The target is a bacterial protein containing the ligand-binding domain of AsnC/Lrp transcription regulators.

Target sequence: MSAKAFVMVKVEPAATRKVVEQLKKLSGAVVYEVLGPYDIVLDIEADTQKDLTAVLRNSVRTQVGVTVSVTCICF

Starting antibody Fv, numbered sequentially along each chain: VH: EVQLQQSGAELVKPGASVKLSCKASGYSSDRYSFHWVKQRPGQGLEWIGLIKANYSKTYYNEKFKTRATLTVDKSSSTAYMQLSSLTSEDSAVYYCARAFLGAGSYLRAVWGTGTTVTVSS VL: QIVLTQSPALMAASPGEKVTITCSVSSSIVYAPLHWYQQKSETSPKPWIYGTSNLASGVPIRFSGSGSGTSYSLTISSLEAEDAATYYCQQGFMYPWTFGGGTKLEIK

Backbone model:
């Protein structure tokens, strides 16, 4: 059963381009650069909830320049 | 069950373009992607790219990015790959495959039987 | 891009022998399991092992997969004649998705 989330990400202003480029390399992710209280919205899917959690913990939240991430898990 | 019907064999001249099709029969979710894979005779598999059916978003292997164009017709559940500026190195079998898209995903969906493209003068 | 290197490229073994095929990954795959495909002559590839160790539907239990980080393997505990094929590893963690160069397994 697949897992899906939307993740709102805030980044340091100087790091936005680099973070966007790195996140675009992740399989299963669609990256939107947005205007508003957050800088990036990720539409991310994984084959399992375990895989989704692992990607968020190890490949999204650890990006240099990411200051806030808020995860909205889809049913 | 889902089956992928690929277009028939193509014989083309160097420098020409070819447009291959891949139609999914049966129910098709907009949460999947069509992938294209190249295999030259006696050689391995090479991923060309994908197109997401629900977003028409594409990702390409850099090797093919300037010559390949992936599209999808959502109403007919048909994916297309156009490959331009053909050379003899493009002579290969081209597979389409459908996968549920996700991080850590694999091409576990049904594979098409392939379309043979032969480029000869 | 992530490069997958399979070893050996070609091997032959007798029925009943244990066979191990390896796939080396150029960068550690964080929580991105490695996948295996079987391809027989003139047919499309078939999903064989997914998520490093899970057998696809219909795959005999004599097949197993293991590994982590940069080193993965497919093992056949007792080779059968029908196992003659080319086996490919594949990663789907990062774009571009990549395959190993393949291991052609022949029966002696």
């Amino acid at each position: 059963m697949s897992a899906k989330a939307f993740v709102m990400v805030k980044v340091e202003p100087a790091a936005t381009r680099k973070v966007v480029e790195q996140l675009k390399k992740l399989s299963g992710a669609v990256v939107y650069e947005v205007l508003g209280p957050y800088d990036i919205v990720l539409d991310i899917e994984a084959d399992t909830q375990k895989d989704l959690t692992a990607v968020l913990r190890n490949s999204v939240r650890t990006q240099v320049g990411v200051t806030v991430s808020v995860t909205c898990i889809c049913f | 069950e889902v089956q992928l019907q690929q277009s028939g064999a193509e014989l083309v001249k160097p420098g020409a373009s070819v447009k291959l099709s891949c139609k999914a029969s049966g129910y098709s979710s907009d949460r999947y992607s069509f992938h294209w894979v190249k295999q030259r005779p006696g050689q391995g598999l090479e991923w060309i790219g994908l197109i997401k059916a629900n977003y028409s978003k594409t990702y390409y292997n850099e090797k093919f990015k300037t010559r390949a164009t992936l599209t999808v017709d959502k109403s007919s559940s048909t994916a297309y790959m156009q490959l331009s500026s053909l050379t003899s190195e493009d002579s290969a079998v081209y597979y389409c495959a459908r996968a549920f898209l996700g991080a850590g995903s694999y091409l576990r969906a049904v594979w098409g039987t392939g379309t043979t493209v032969t480029v000869s003068s | 891009q992530i490069v997958l290197t399979q070893s050996p490229a070609l091997m032959a073994a007798s029925p009943g022998e244990k066979v191990t095929i390896t796939c080396s990954v150029s960068s550690s795959i964080v929580y991105a399991p490695l996948h295996w495909y079987q391809q027989k002559s003139e047919t499309s590839p078939k999903p064989w092992i997914y998520g490093t160790s899970n057998l696809a539907s219909g795959v005999p239990i004599r097949f197993s997969g293991s590994g982590s980080g940069t080193s993965y393997s497919l093992t056949i505990s007792s080779l059968e004649a029908e196992d003659a094929a080319t086996y490919y590893c594949q990663q789907g963690f990062m774009y571009p998705w990549t395959f190993g160069g393949g291991t052609k397994l022949e029966i002696k």

All structures here are computer models, and all binding effects are predicted from them rather than measured.

The first candidate combines heavy-chain Ala103→Met with light-chain Phe93→Tyr. The original residues form backbone-to-backbone hydrogen bonds with target Glu45 and Ser27, respectively. Predicted binding is about the same, so the starting design stays. Met103 trades the Glu45 bond for packing against target Ser27 and Val55, while Tyr93 adds contacts that include a hydrogen bond to target Ser59. Gains and losses may cancel.

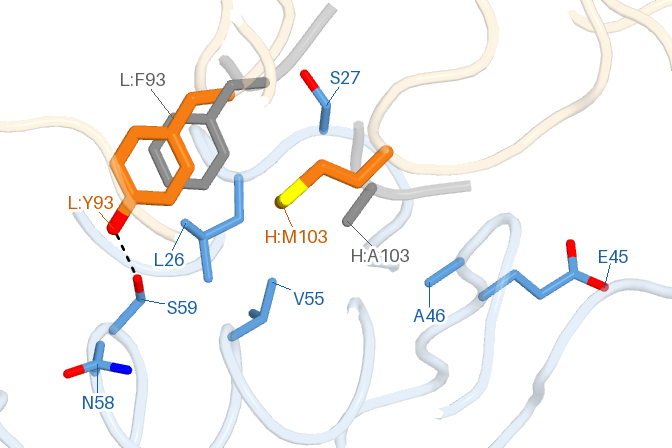
Heavy-chain Ala103→Met and light-chain Phe93→Tyr near target Ser27, Glu45, Val55 and Ser59, with old side chains gray, new ones orange and target residues blue. In every panel, a dashed line is a polar contact in that particular model; the text counts only contacts that most of the models share.

Heavy-chain Ser105→Tyr replaces a serine that grazes target Asp47. The calculation disfavors it. The tyrosine cannot be placed reliably, so contacts offer no explanation.

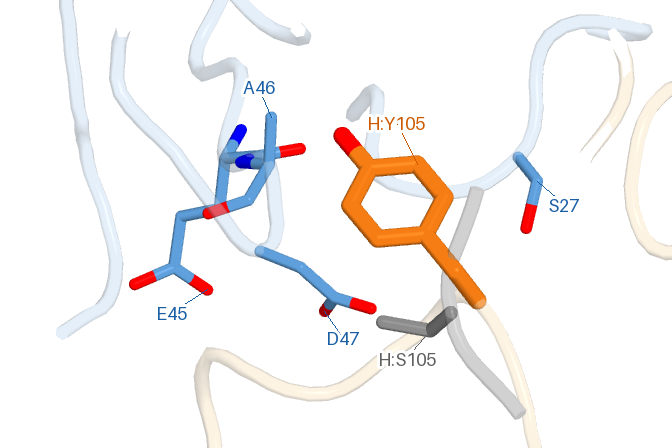
Heavy-chain Ser105→Tyr, laid onto the earlier design's pose, near target Glu45, Ala46 and Asp47.

The next candidate pairs heavy-chain Ser105→Arg, again beside target Asp47, with light-chain Tyr95→Asp. The tyrosine lies against target Leu26 and Ser27 and hydrogen-bonds to the backbone of Lys25 and Gly28. Predicted binding is weaker. Both new residues have uncertain positions, though replacing a packed ring with a short, charged group is a plausible cost.

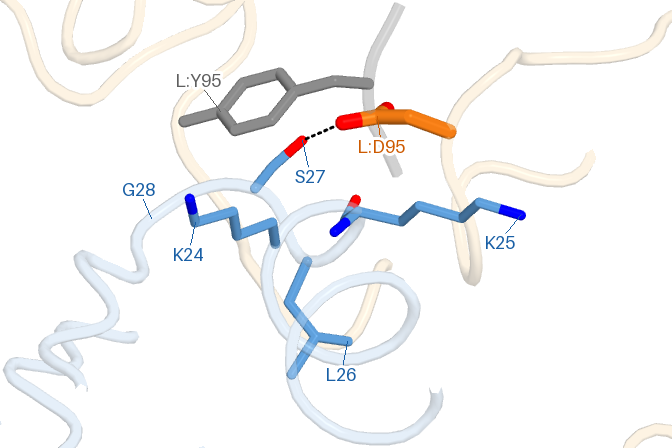
Light-chain Tyr95→Asp beside target Lys24 through Gly28.

Heavy-chain Gly102→Gln adds a side chain where glycine skims target Ser27, Gly28 and Glu45 through Asp47. By the model, this candidate is less likely to bind. Space may be limited here, but the glutamine's placement is too uncertain to tell.

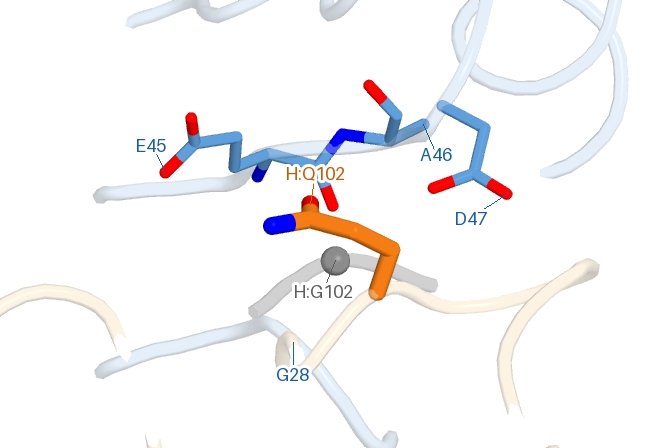
Heavy-chain Gly102→Gln near target Gly28, Glu45, Ala46 and Asp47.

Light-chain Pro33→Gln is tried with light-chain Phe93→Tyr. The proline brushes target Asp51, and the phenylalanine's backbone bonds to target Ser27. The modelled interaction hardly changes. Gln33 finds no lasting partner, Tyr93 again bonds to target Ser59, and heavy-chain Ser105 gains a backbone hydrogen bond to target Asp47. New polar bonds may only repay the cost of displacing water.

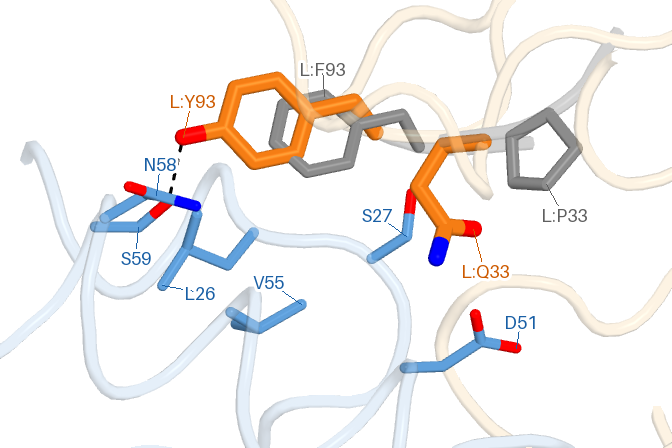
Light-chain Pro33→Gln and Phe93→Tyr near target Ser27, Asp51 and Ser59.

Heavy-chain Ala103→Gly and light-chain Pro33→Tyr alter the alanine bonded to target Glu45 and the proline beside target Asp51. This candidate is predicted to bind more tightly and becomes the best design so far, carrying both mutations forward. Tyr33 packs against target Val55, while Gly103 loses the Glu45 bond and only grazes target Asp47. Light-chain Tyr31 exchanges packing against target Ala54 for a hydrogen bond to target Lys50. Covering the nonpolar valine with a ring is a likely benefit, although the two mutations' effects cannot be separated.

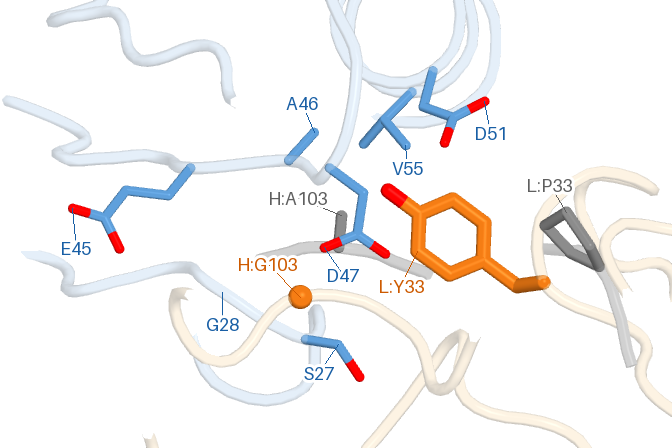
Heavy-chain Ala103→Gly and light-chain Pro33→Tyr near target Glu45, Asp47, Asp51 and Val55.

On this background, light-chain Tyr33→Phe and Tyr95→Gln change the ring on target Val55 and the ring along target Lys25 through Gly28. Predicted binding is far weaker. Neither replacement has a dependable modelled position. Because phenylalanine preserves a ring and glutamine does not, position 95 is the likelier cause.

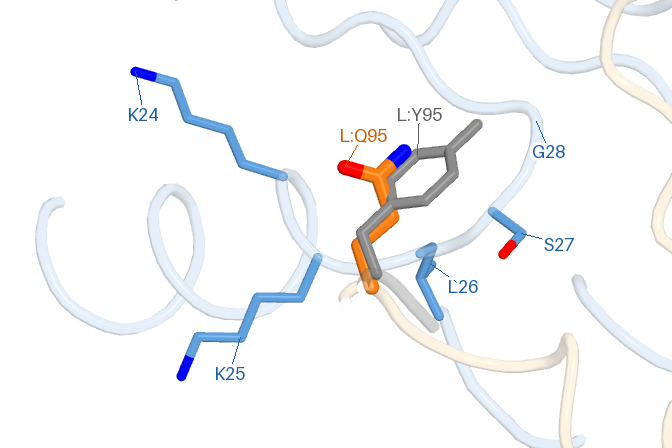
Light-chain Tyr95→Gln beside target Lys24 through Gly28.

Another light-chain pair, Tyr31→Asn and Tyr95→Phe, replaces the tyrosines that hydrogen-bond to target Lys50 and Gly28. The calculation strongly disfavors it. Asn31 makes no stable contact. Phe95 keeps its backbone bond to target Lys25 and its packing against Ser27, but loses contact with Leu26 and the bond to Gly28. The missing hydroxyl may matter, as may the lost Lys50 bond.

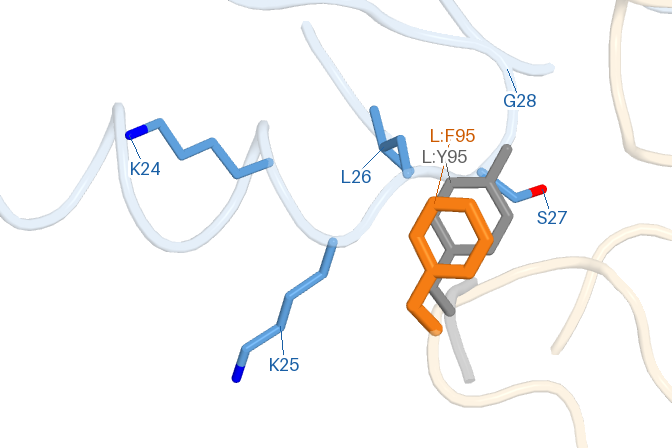
Light-chain Tyr95→Phe beside target Lys24 through Gly28.

Light-chain Phe93→Leu changes a residue that now rests against target Leu26 and bonds through its backbone to target Ser27. The modelled interaction gets stronger, and Leu93 joins the best design so far. Leucine preserves those contacts, while light-chain Tyr95 gains packing against target Lys25. The smaller hydrophobic side chain may let the loop settle more snugly.

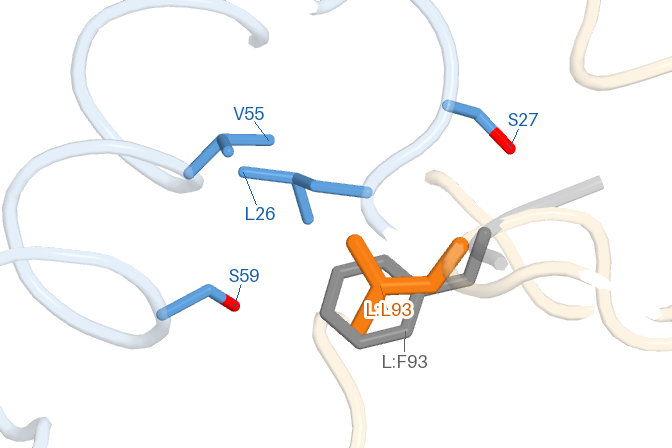
Light-chain Phe93→Leu near target Leu26, Ser27, Val55 and Ser59.

Heavy-chain Phe100→Glu comes with light-chain Gly92→Ala. The phenylalanine only brushes target Asp47, and the glycine's backbone bonds to target Ser27. Predicted binding holds level, and neither mutation is kept. Ala92 retains the bond, which needs no side chain. Glu100 has no steady partner, and heavy-chain Arg31 loses a hydrogen bond to target Ser2 at little apparent cost.

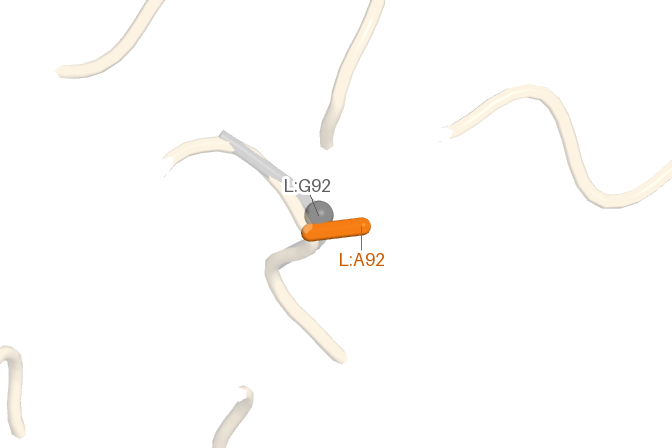
Light-chain Gly92→Ala, with no target residue close enough to draw.

Light-chain Thr52→Ala alters a residue with no persistent target contact. The calculation is indifferent, so threonine stays. Alanine is equally disengaged, which probably explains the result.

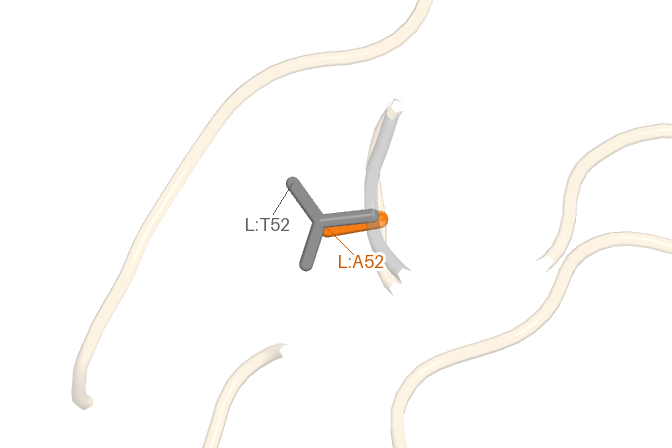
Light-chain Thr52→Ala, with no target residue within drawing range.

Heavy-chain Gly103→Phe and Ser105→Arg enlarge two residues that lightly touch target Asp47, with the glycine also skimming Ser27 and Gly28. The candidate is predicted to bind more weakly. Yet Phe103 packs broadly against target Leu26 through Gly28, Ile44 through Ala46, and Val55, and Arg105 forms a salt bridge with target Asp47. These contacts do not explain the loss, though loop strain or burial of polar groups might.

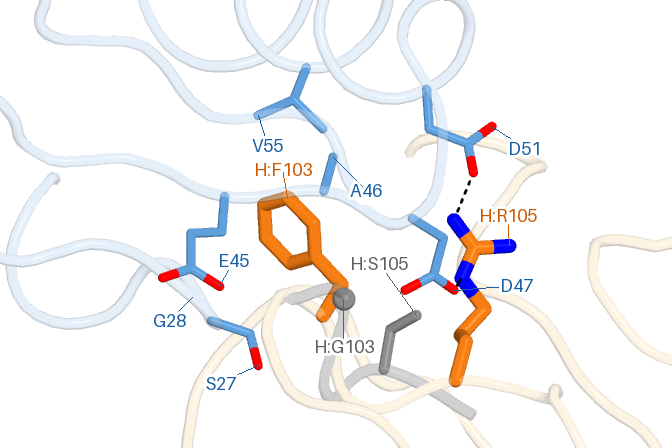
Heavy-chain Gly103→Phe and Ser105→Arg near target Ser27, Glu45, Asp47 and Val55.

Heavy-chain Phe100→Glu returns alongside heavy-chain Ala109→Asp. The phenylalanine grazes target Asp47, while the alanine has no regular contact. Predicted binding is essentially unchanged, and the pair is set aside. Neither acid engages the target, suggesting that both are peripheral, and heavy-chain Arg31 again loses its bond to target Ser2.

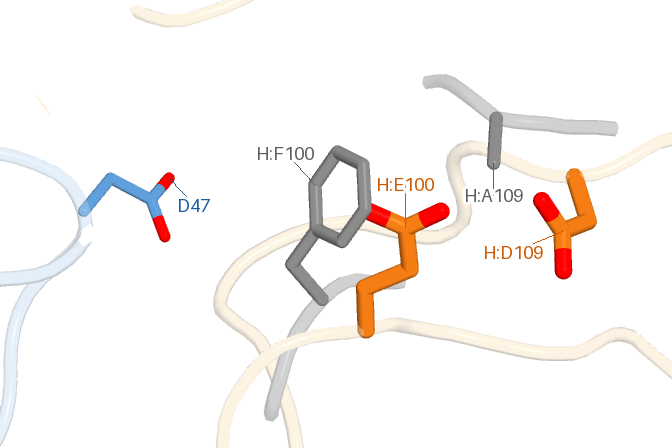
Heavy-chain Phe100→Glu and Ala109→Asp, shown with target Asp47.

Heavy-chain Leu101→Ser replaces a leucine that just reaches target Glu45. The modelled interaction is about as strong as before, and leucine remains. Serine makes no lasting contact, so that light touch probably contributes little.

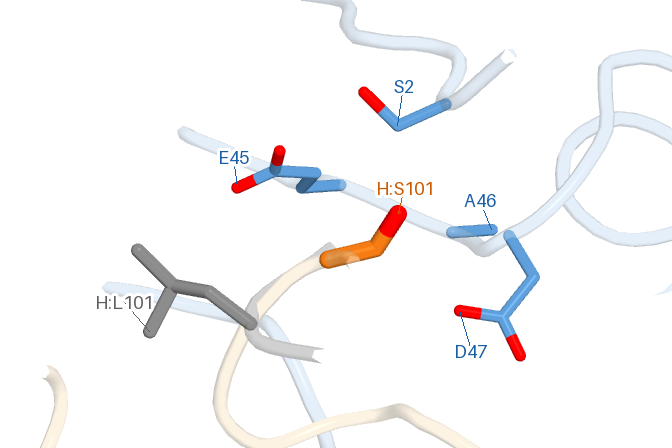
Heavy-chain Leu101→Ser, shown with target Ser2 and Glu45 through Asp47.

Light-chain Tyr95→Ser, made alone, removes the ring now lying against target Lys25 and Ser27. Predicted binding becomes much weaker. Serine keeps both the backbone bond and the packing with Lys25, but no longer packs against Ser27. This isolates the tyrosine side chain as important, probably because it covers target surface that serine cannot reach.

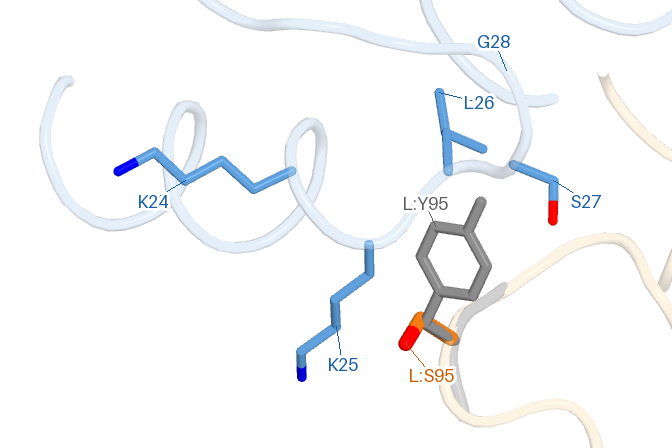
Light-chain Tyr95→Ser beside target Lys24 through Gly28.

Heavy-chain Leu101→Ser, at the edge of target Glu45, is next combined with heavy-chain Tyr106→Met, where the tyrosine has no stable target partner. The calculation shows no clear preference, so neither is adopted. Both replacements lack steady contacts, consistent with minor roles at the interface.

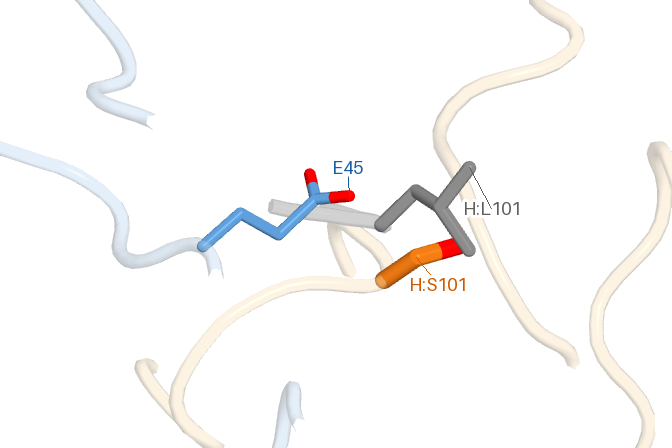
Heavy-chain Leu101→Ser, shown with target Glu45.

Heavy-chain Gly102→Arg and light-chain Tyr33→Phe change the glycine brushing target Gly28 and the ring covering target Val55. The modelled interaction gets weaker. Phe33 still covers the valine. Arg102 bonds to the backbone of target Gly28 and forms salt bridges with target Asp43 and Glu45, but also approaches the positively charged target Lys4. Repulsion may contribute, although neutral glutamine is also disfavored here, suggesting a need for glycine's small size or flexibility. A cost from losing the Tyr33 hydroxyl cannot be excluded.

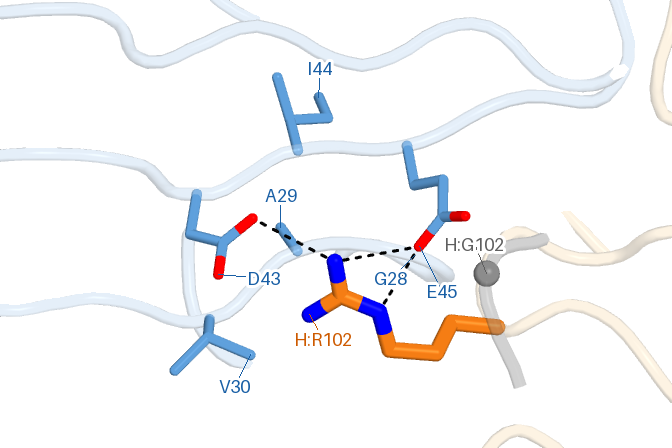
Heavy-chain Gly102→Arg near target Gly28, Asp43 and Glu45, with the old binder laid onto the new pose.

Light-chain Tyr33→Trp and Tyr95→Ile replace the ring on target Val55 and the ring on target Lys25 and Ser27. By the model, this candidate is far less likely to bind. Trp33 contacts target Asp51 as well as Val55. Ile95 keeps its backbone bond and Ser27 contact but stops packing against Lys25, and heavy-chain Arg31 loses its bond to target Ser2. Given the serine result, losing Tyr95 is the likeliest cause, though tryptophan may share responsibility.

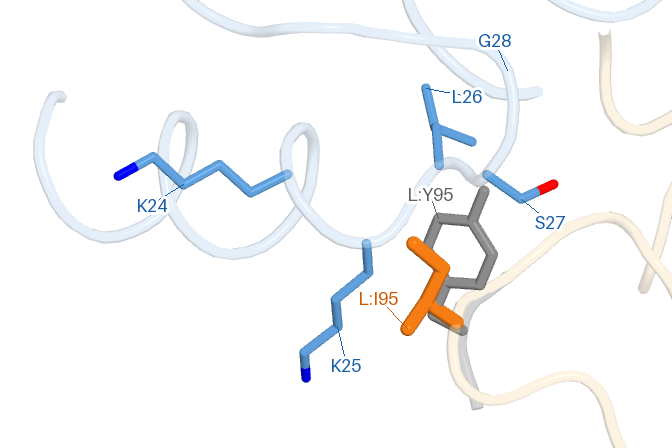
Light-chain Tyr95→Ile beside target Lys24 through Gly28.

The best design overall carries heavy-chain Ala103→Gly with light-chain Pro33→Tyr and Phe93→Leu. Its predicted binding is far stronger than the starting design's, and its interface is modelled with moderate confidence.

Final sequence: VH: EVQLQQSGAELVKPGASVKLSCKASGYSSDRYSFHWVKQRPGQGLEWIGLIKANYSKTYYNEKFKTRATLTVDKSSSTAYMQLSSLTSEDSAVYYCARAFLGGGSYLRAVWGTGTTVTVSS VL: QIVLTQSPALMAASPGEKVTITCSVSSSIVYAYLHWYQQKSETSPKPWIYGTSNLASGVPIRFSGSGSGTSYSLTISSLEAEDAATYYCQQGLMYPWTFGGGTKLEIK

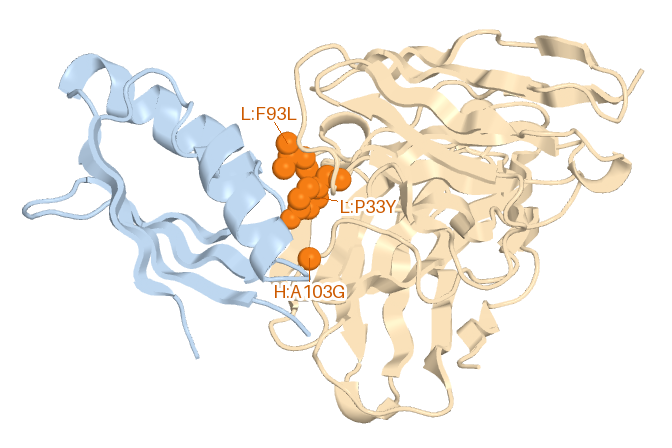
The whole final complex, with the target pale blue, the binder pale orange and side chains that differ from the start as orange spheres.

Against this target, the predictions favor an interface carried mainly by the third light-chain hypervariable loop, laid along target Lys25 through Ser27. Light-chain positions 92, 93 and 95 supply backbone hydrogen bonds, Met94 packs against target Lys25 and Leu26, and Trp97 bonds to target Ser27. Leucine is preferred to phenylalanine at light-chain 93, and tyrosine should stay at 95, since every candidate replacing it is disfavored. On the neighboring target helix, the favored design places light-chain Val30 against Ala54 and an aromatic ring, light-chain Tyr33, against Val55.

In the heavy chain, the predictions favor small residues near target Glu45 through Asp47: glycine at 102 and 103, and serine at 105. Heavy-chain positions 100, 101, 106 and 109 appear tolerant of the changes tried. Bulky replacements at heavy-chain 102 and 105 are best avoided, as candidates carrying them are predicted to bind more weakly even when they add salt bridges.